Scientist: The target is a START domain-containing protein from Agaricomycetes: MATIDQLDLSPEHEPTAHGIEAFEKVEQEIKQAILASRRDWDKHEPKMWSLARDTSDQDLVAFTTKDDLVVIRSAVTSYGPIILGKIRIRAIQLDSAGNLAPGHSVEKDTHGKIKVATKHGKIDDDLYGFIFVRIHDPPGEGVENIKFHSIFTDEGKDAKGELNGLYRAIQPNSKPLEFFNE

The starting design is a 93-residue minibinder: GEEEAARIMAELREVARRAERVLRKGEKTGELPPHFRQKLNNFLIDAEILFEQFAEAKRGEGPSMADVARAAAALRQRSLRILRAIHRKYGIN

Co-folded model of the target and the binder:
Amino acid sequence: MATIDQLDLSPEHEPTAHGIEAFEKVEQEIKQAILASRRDWDKHEPKMWSLARDTSDQDLVAFTTKDDLVVIRSAVTSYGPIILGKIRIRAIQLDSAGNLAPGHSVEKDTHGKIKVATKHGKIDDDLYGFIFVRIHDPPGEGVENIKFHSIFTDEGKDAKGELNGLYRAIQPNSKPLEFFNE
Amino acid sequence: GEEEAARIMAELREVARRAERVLRKGEKTGELPPHFRQKLNNFLIDAEILFEQFAEAKRGEGPSMADVARAAAALRQRSLRILRAIHRKYGIN
């Protein structure tokens, strides 16, 4: 399988200039994919986006790559180079167990940006939800051929390793950014 | 060689056409859950990437034809497992 061809993933690190440029290239595609995925689940039981059930479309995709792409990893797969990205969703506040925090609310600054809590001068990422995104970074200069691939859905499995129909798109800060091909 | 790789790519294209049919049927019936639709869409993205790489390899560029064919064969097998699961569970093929 393509995923079994695992190559060394880089350690998690802050976005490089190339990583920022790559994710900016596909930022609108990522936002469209988030909203389309949620509309699909809204026709059924909204399990995959359940942590965003009280979040407007506007707030769900209010993130920007420059401000909210917090971690990337890179690797080379049988499909060529990839970049995995961890994107903060400021509108989604989680407790330590990964559930929606009691009394969470969305406040915006004078520029319309969702306000975030800080700790030691940095955003306190333990309080927020994230999405994990995979993009493809084909050989060549620049970002012209960057392609959005998918959003991590965290498909659950039962004790026998079989899919159990439980999915979560929104991840807590504690979830490591690992390779996924689902 | 090139003939073997072309055969493998044609087989992948056939499975890609099956995935597109299953997505269309699932849309009409409303019975195909979102996670299976996502798996098929992700497969179609992967297949498109490999079709592009095959075209590059035929021009002597990018990855070798052998590498592309190997990836395509693996992708085909994975997608067939997904399509069989959908058929068993929802009767769509």

Where do they meet?

Colleague: These structures and binding changes all come from a computational model, and none is measured. The binder's second helix lies across target strands and neighbouring loops. Its Pro34 and His35 rest against the target's helical Trp41, while its Arg37, Lys39, Asp46 and Glu52 form salt bridges with target Asp40, Glu155, Arg134 and Lys147, respectively. Its second and third helices both touch the target's loop residue Tyr79.

Scientist: With the starting design as the incumbent, what does the binder mutation Lys39→Tyr do?

Colleague: It ranks far worse. Lys39, on the second helix, pairs with target Glu155, and tyrosine has no positive charge to offer that acid. Losing the pairing is a plausible cause, though the model cannot place this design reliably.

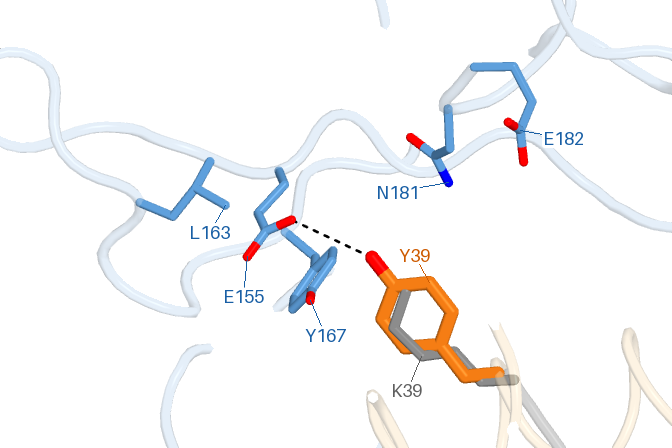
Lys39→Tyr near target Glu155, Leu163 and Tyr167, with the old side chain gray, the new one orange and target residues blue. Here and below, any dashes link polar atoms that lie close in one sampled model; only those that persist from model to model count as bonds in the text.

Scientist: What about Asp46→Phe?

Colleague: That is predicted to diminish binding sharply. Asp46, midway along the second helix, bridges to target Arg134, hydrogen-bonds to target His149 and lies against target Tyr79. Phenylalanine can supply neither polar interaction, which may be why no dependable binding arrangement emerges.

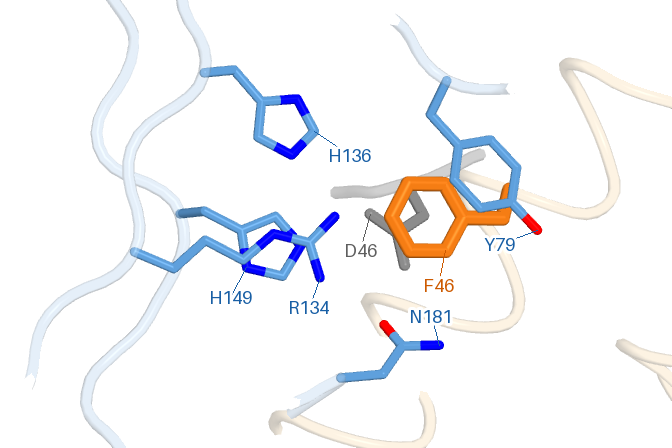
Asp46→Phe beside target Tyr79, Arg134 and His149.

Scientist: And Asp46→Glu + Ile49→Asn?

Colleague: The pair underperforms badly in silico, and its placement is uncertain. Glutamate keeps the charge that pairs with target Arg134 but extends it farther, while asparagine replaces the hydrophobic side chain resting on target His136 with a polar one. Either could be responsible.

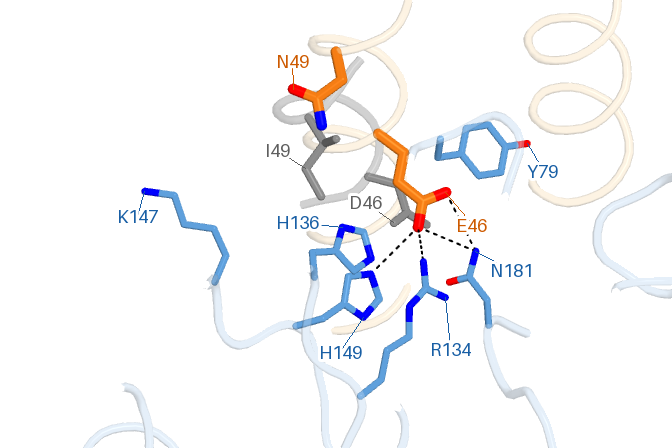
Asp46→Glu + Ile49→Asn with target Arg134, His136 and His149.

Scientist: How does Ile49→Phe fare?

Colleague: It ranks far better and becomes the incumbent. From this second-helix position, isoleucine meets only target His136, whereas phenylalanine reaches target Tyr79, His136, Lys147 and His149. Its broad ring probably suits a surface made of other rings and a lysine's hydrocarbon stem. Binder Gln53 also trades a hydrogen bond to the target's Tyr79 backbone for contact with target Gly80.

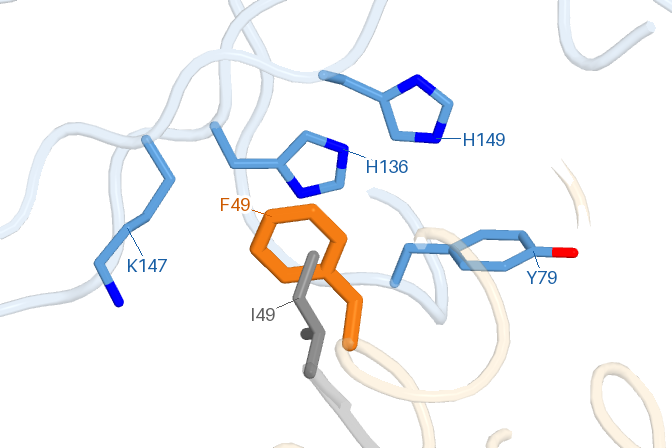
Ile49→Phe among target Tyr79, His136, Lys147 and His149.

Scientist: From there, what happens with Asp46→Glu + Phe49→Arg?

Colleague: This design is far less likely to bind, by the model, and has no trustworthy docked structure. It lengthens the acid facing target Arg134 and replaces the well-packed ring with a positive charge, which target Lys147 might repel. The two effects cannot be separated.

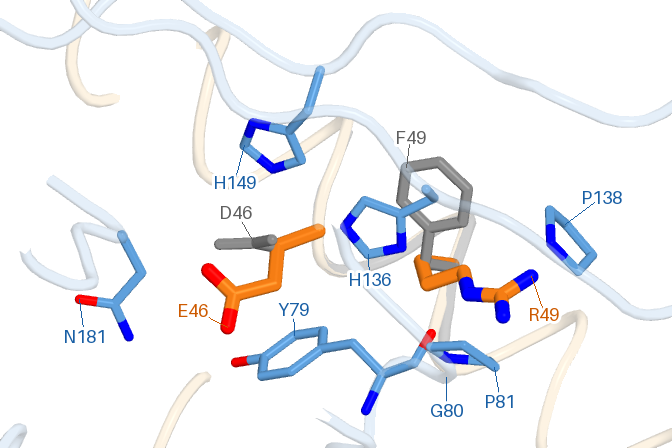
Asp46→Glu + Phe49→Arg laid onto the earlier design's pose, near target Tyr79, His136 and His149.

Scientist: What does Ala71→Gln do?

Colleague: It ranks worse. Alanine, on the third helix, only grazes target Ser78 and Tyr79. The longer glutamine settles against both, and binder Asn42 gains contact with target His149, so the contacts do not explain the decline. The incumbent keeps alanine.

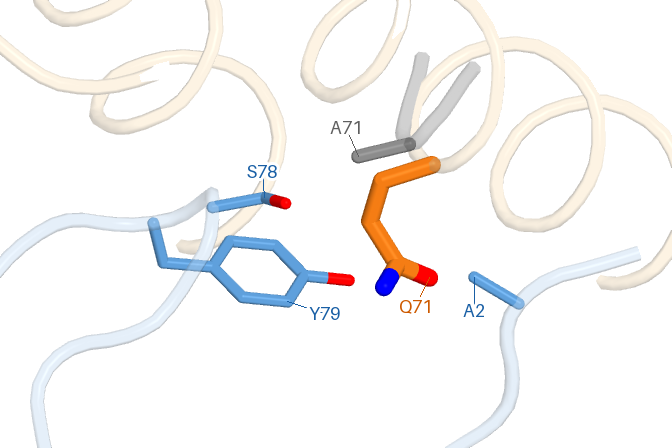
Ala71→Gln beside target Ala2, Ser78 and Tyr79.

Scientist: And Leu75→Asp?

Colleague: That is predicted to strengthen binding, and it joins Phe49 in the incumbent. Leucine, on the third helix, hardly reaches target Tyr79, while aspartate both touches it and hydrogen-bonds to it. A carboxylate is a good partner for a tyrosine hydroxyl, which may explain the gain. Binder Asp46 also picks up a hydrogen bond to target Asn181, and binder Asn42 meets target His149.

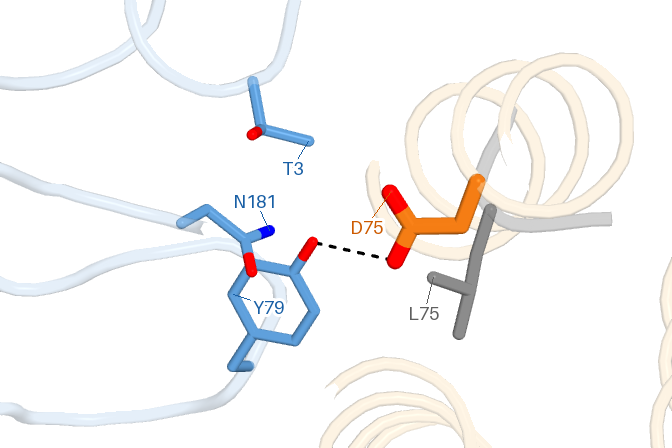
Leu75→Asp with target Thr3, Tyr79 and Asn181.

Scientist: How does Phe49→Tyr + Leu50→Phe compare?

Colleague: It underperforms the incumbent in silico. Tyr49 hydrogen-bonds to the target backbone at Tyr79 and Gly80 but gives up packing against target His136, Lys147 and His149. Its neighbour Phe50 keeps leucine's contact with target Tyr79 and loses target Ser78. The new bonds may not repay the lost packing, though neither mutation can be blamed alone.

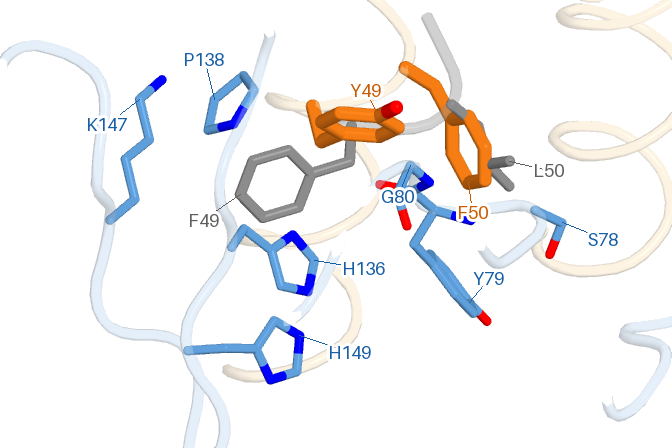
Phe49→Tyr + Leu50→Phe among target Ser78, Tyr79, Gly80 and His136.

Scientist: What about Arg78→Val?

Colleague: It is predicted to weaken binding. In the incumbent, this third-helix arginine just brushes target Tyr79 and Asn181, and the short valine makes no lasting target contact. Binder Asp46 also loses its hydrogen bond to target Asn181, so part of the cost may be indirect.

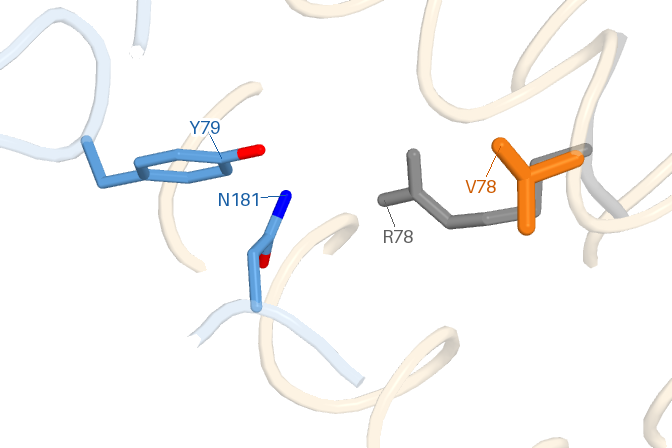
Arg78→Val near target Tyr79 and Asn181.

Scientist: What comes of Phe49→Trp?

Colleague: That design ranks far worse. Tryptophan keeps target His136 and Lys147 and reaches target Pro138, but leaves target Tyr79 and His149. Binder Asp46 loses its bond to target Asn181 too. The larger ring seems to fit this spot poorly, even though new salt bridges appear elsewhere.

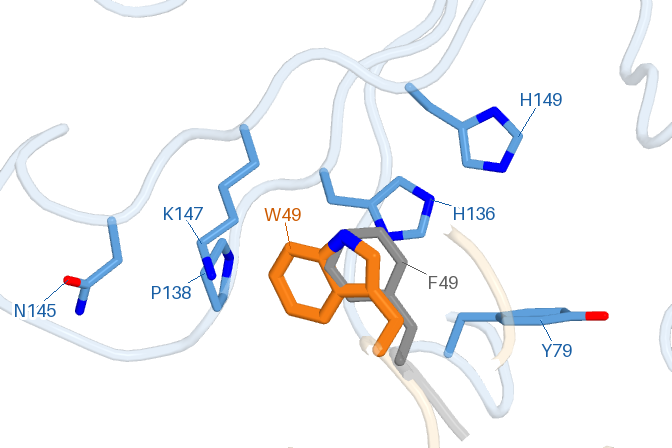
Phe49→Trp among target Tyr79, His136, Pro138, Lys147 and His149.

Scientist: And Gln53→Met?

Colleague: It ranks about the same, so glutamine stays. Both side chains extend from the second helix onto target Tyr79 and Gly80, and methionine adds target Pro139 without evident benefit. This suggests that the glutamine's amide is dispensable here.

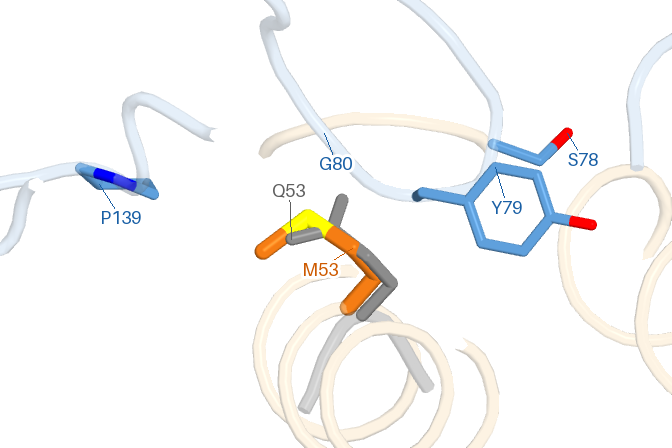
Gln53→Met beside target Tyr79, Gly80 and Pro139.

Scientist: How does Asp75→Val do?

Colleague: A large loss of binding is predicted. Valine still touches target Tyr79, but its side chain cannot hydrogen-bond, and binder Asp46 stops packing against target His149. With leucine and valine both ranking below aspartate, the polar interaction looks like the valuable part.

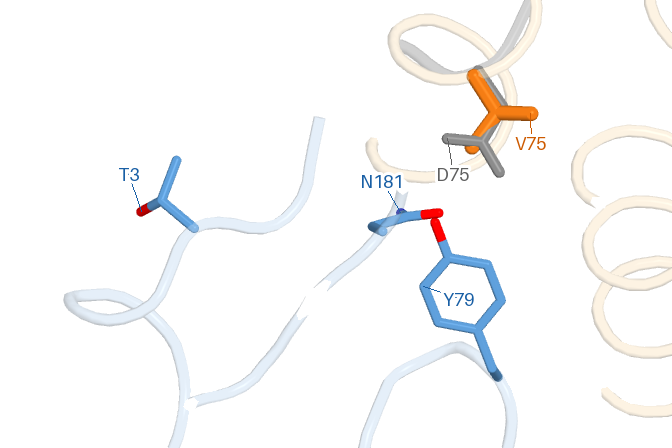
Asp75→Val with target Thr3, Tyr79 and Asn181.

Scientist: What is the effect of Arg37→Tyr?

Colleague: It underperforms by a wide margin in silico. Arg37, early in the second helix, forms a salt bridge with Asp40 on a target helix, whereas the uncharged tyrosine finds no consistent partner. The bond from binder Asp46 to target Asn181 also disappears. The charge pair probably helps secure this end of the binder.

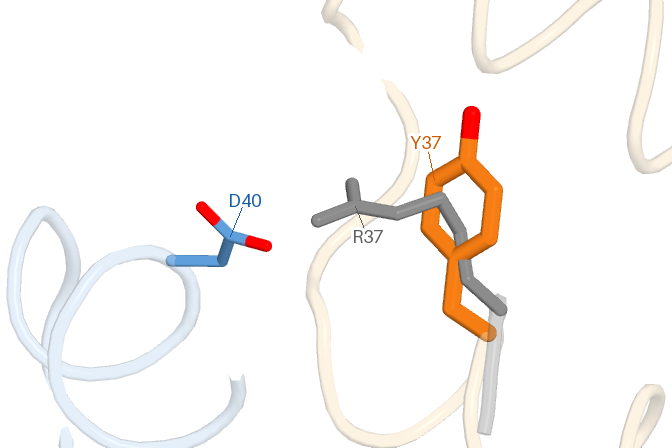
Arg37→Tyr near target Asp40.

Scientist: And Asp46→His?

Colleague: By the model, it is much less likely to bind. Histidine still touches target Tyr79 and hydrogen-bonds to target His149 and Asn181, but the salt bridge to target Arg134 is gone. The binder shifts, and its Gln38 loses a hydrogen bond to target Thr153. Taken with the other substitutions here, this suggests a need for a short, negatively charged side chain.

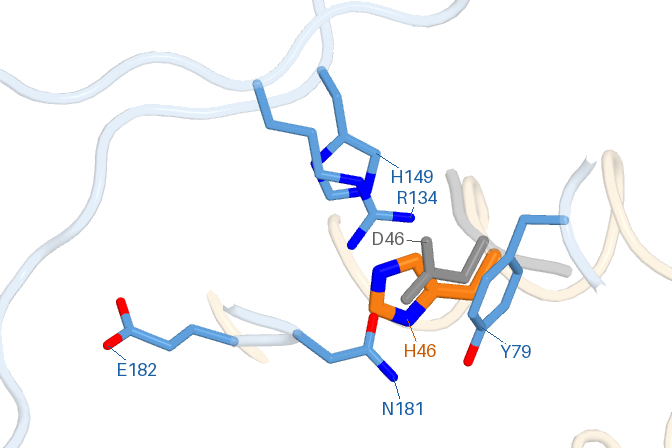
Asp46→His among target Tyr79, Arg134, His149 and Asn181.

Scientist: What does Arg78→Leu give?

Colleague: It ranks worse. Arginine's faint contacts with target Tyr79 and Asn181 give way to a faint one with target Met1, and binder Asn42 loses a hydrogen bond to the target's Glu182 backbone. Like valine, leucine may be too short or nonpolar for the target's tail, though such marginal contacts explain little.

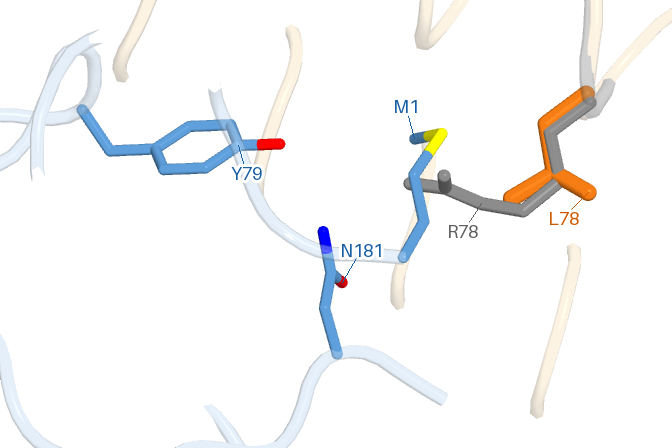
Arg78→Leu near target Met1, Tyr79 and Asn181.

Scientist: How about Ile45→Lys + Ala71→Gln?

Colleague: The pair outperforms the incumbent in silico, and both mutations are kept. Lys45, on the second helix, preserves isoleucine's packing against target His149 and adds a hydrogen bond to its backbone. Where alanine scarcely met target Ser78, Gln71 lies against target Ile4, Ser78 and Tyr79, hydrogen-bonding to that tyrosine and to the Ile4 backbone.

Gln71 alone ranks worse in the Leu75 background, where it lacks those bonds. The gain could come from Lys45, from glutamine sitting differently beside binder Asp75, or from both.

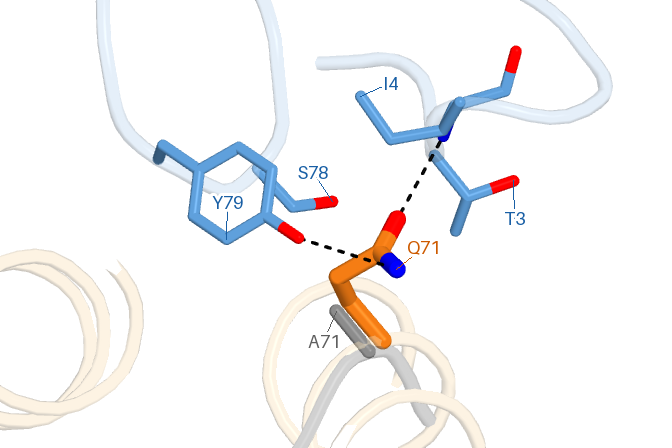
Ala71→Gln with target Thr3, Ile4, Ser78 and Tyr79.

Scientist: And Arg70→Leu?

Colleague: It is predicted to weaken binding greatly. Arg70, on the third helix, rests against target Thr3, and with leucine the model cannot settle on a placement. A long, polar side chain may suit the target's amino terminus, but that contact hardly explains so large a drop.

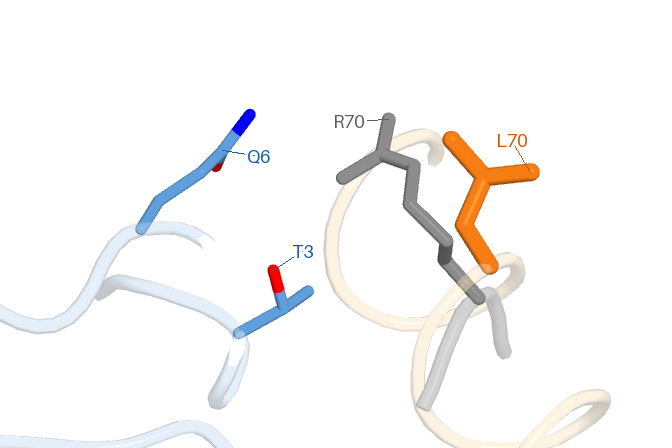
Arg70→Leu laid onto the earlier design's pose, near target Thr3 and Gln6.

Scientist: Which design ranks best overall?

Colleague: The one carrying Ile45→Lys + Ile49→Phe + Ala71→Gln + Leu75→Asp. It ranks far better than the start, and its interface is predicted with confidence: GEEEAARIMAELREVARRAERVLRKGEKTGELPPHFRQKLNNFLKDAEFLFEQFAEAKRGEGPSMADVARQAAADRQRSLRILRAIHRKYGIN

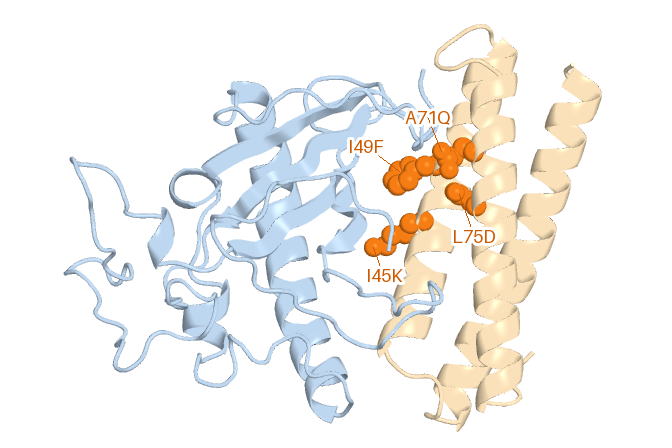
The whole final complex, with the target pale blue, the binder pale orange and side chains that differ from the start as orange spheres.

Scientist: So what does this target want from a binder?

Colleague: The predictions favor a snug aromatic contact supported by well-placed charges. At binder position 49 they prefer phenylalanine, spanning target Tyr79, His136, Lys147 and His149. Isoleucine covers less of that surface, and tryptophan sits differently on it. They favor aspartate at binder position 46, facing target Arg134 and His149, and again at 75, hydrogen-bonding to target Tyr79. Positive side chains at binder positions 37 and 39 match target Asp40 and Glu155.

Around that core, the predictions favor keeping binder Arg70 and Arg78 near the target's termini. Binder Lys45 and Gln71, both long enough to hydrogen-bond to the target backbone, are supported only as a pair with Asp75 present. Binder position 53 accepts glutamine or methionine.

By the model, the main thing to avoid is trading those charged side chains for hydrophobic or aromatic ones. Glutamate at 46 and asparagine, arginine or tyrosine at 49 also look unfavorable, although they appear only in double mutations. Extra contact alone does not ensure better predicted binding, so choose each side chain for the shape and chemistry of the target residues it faces.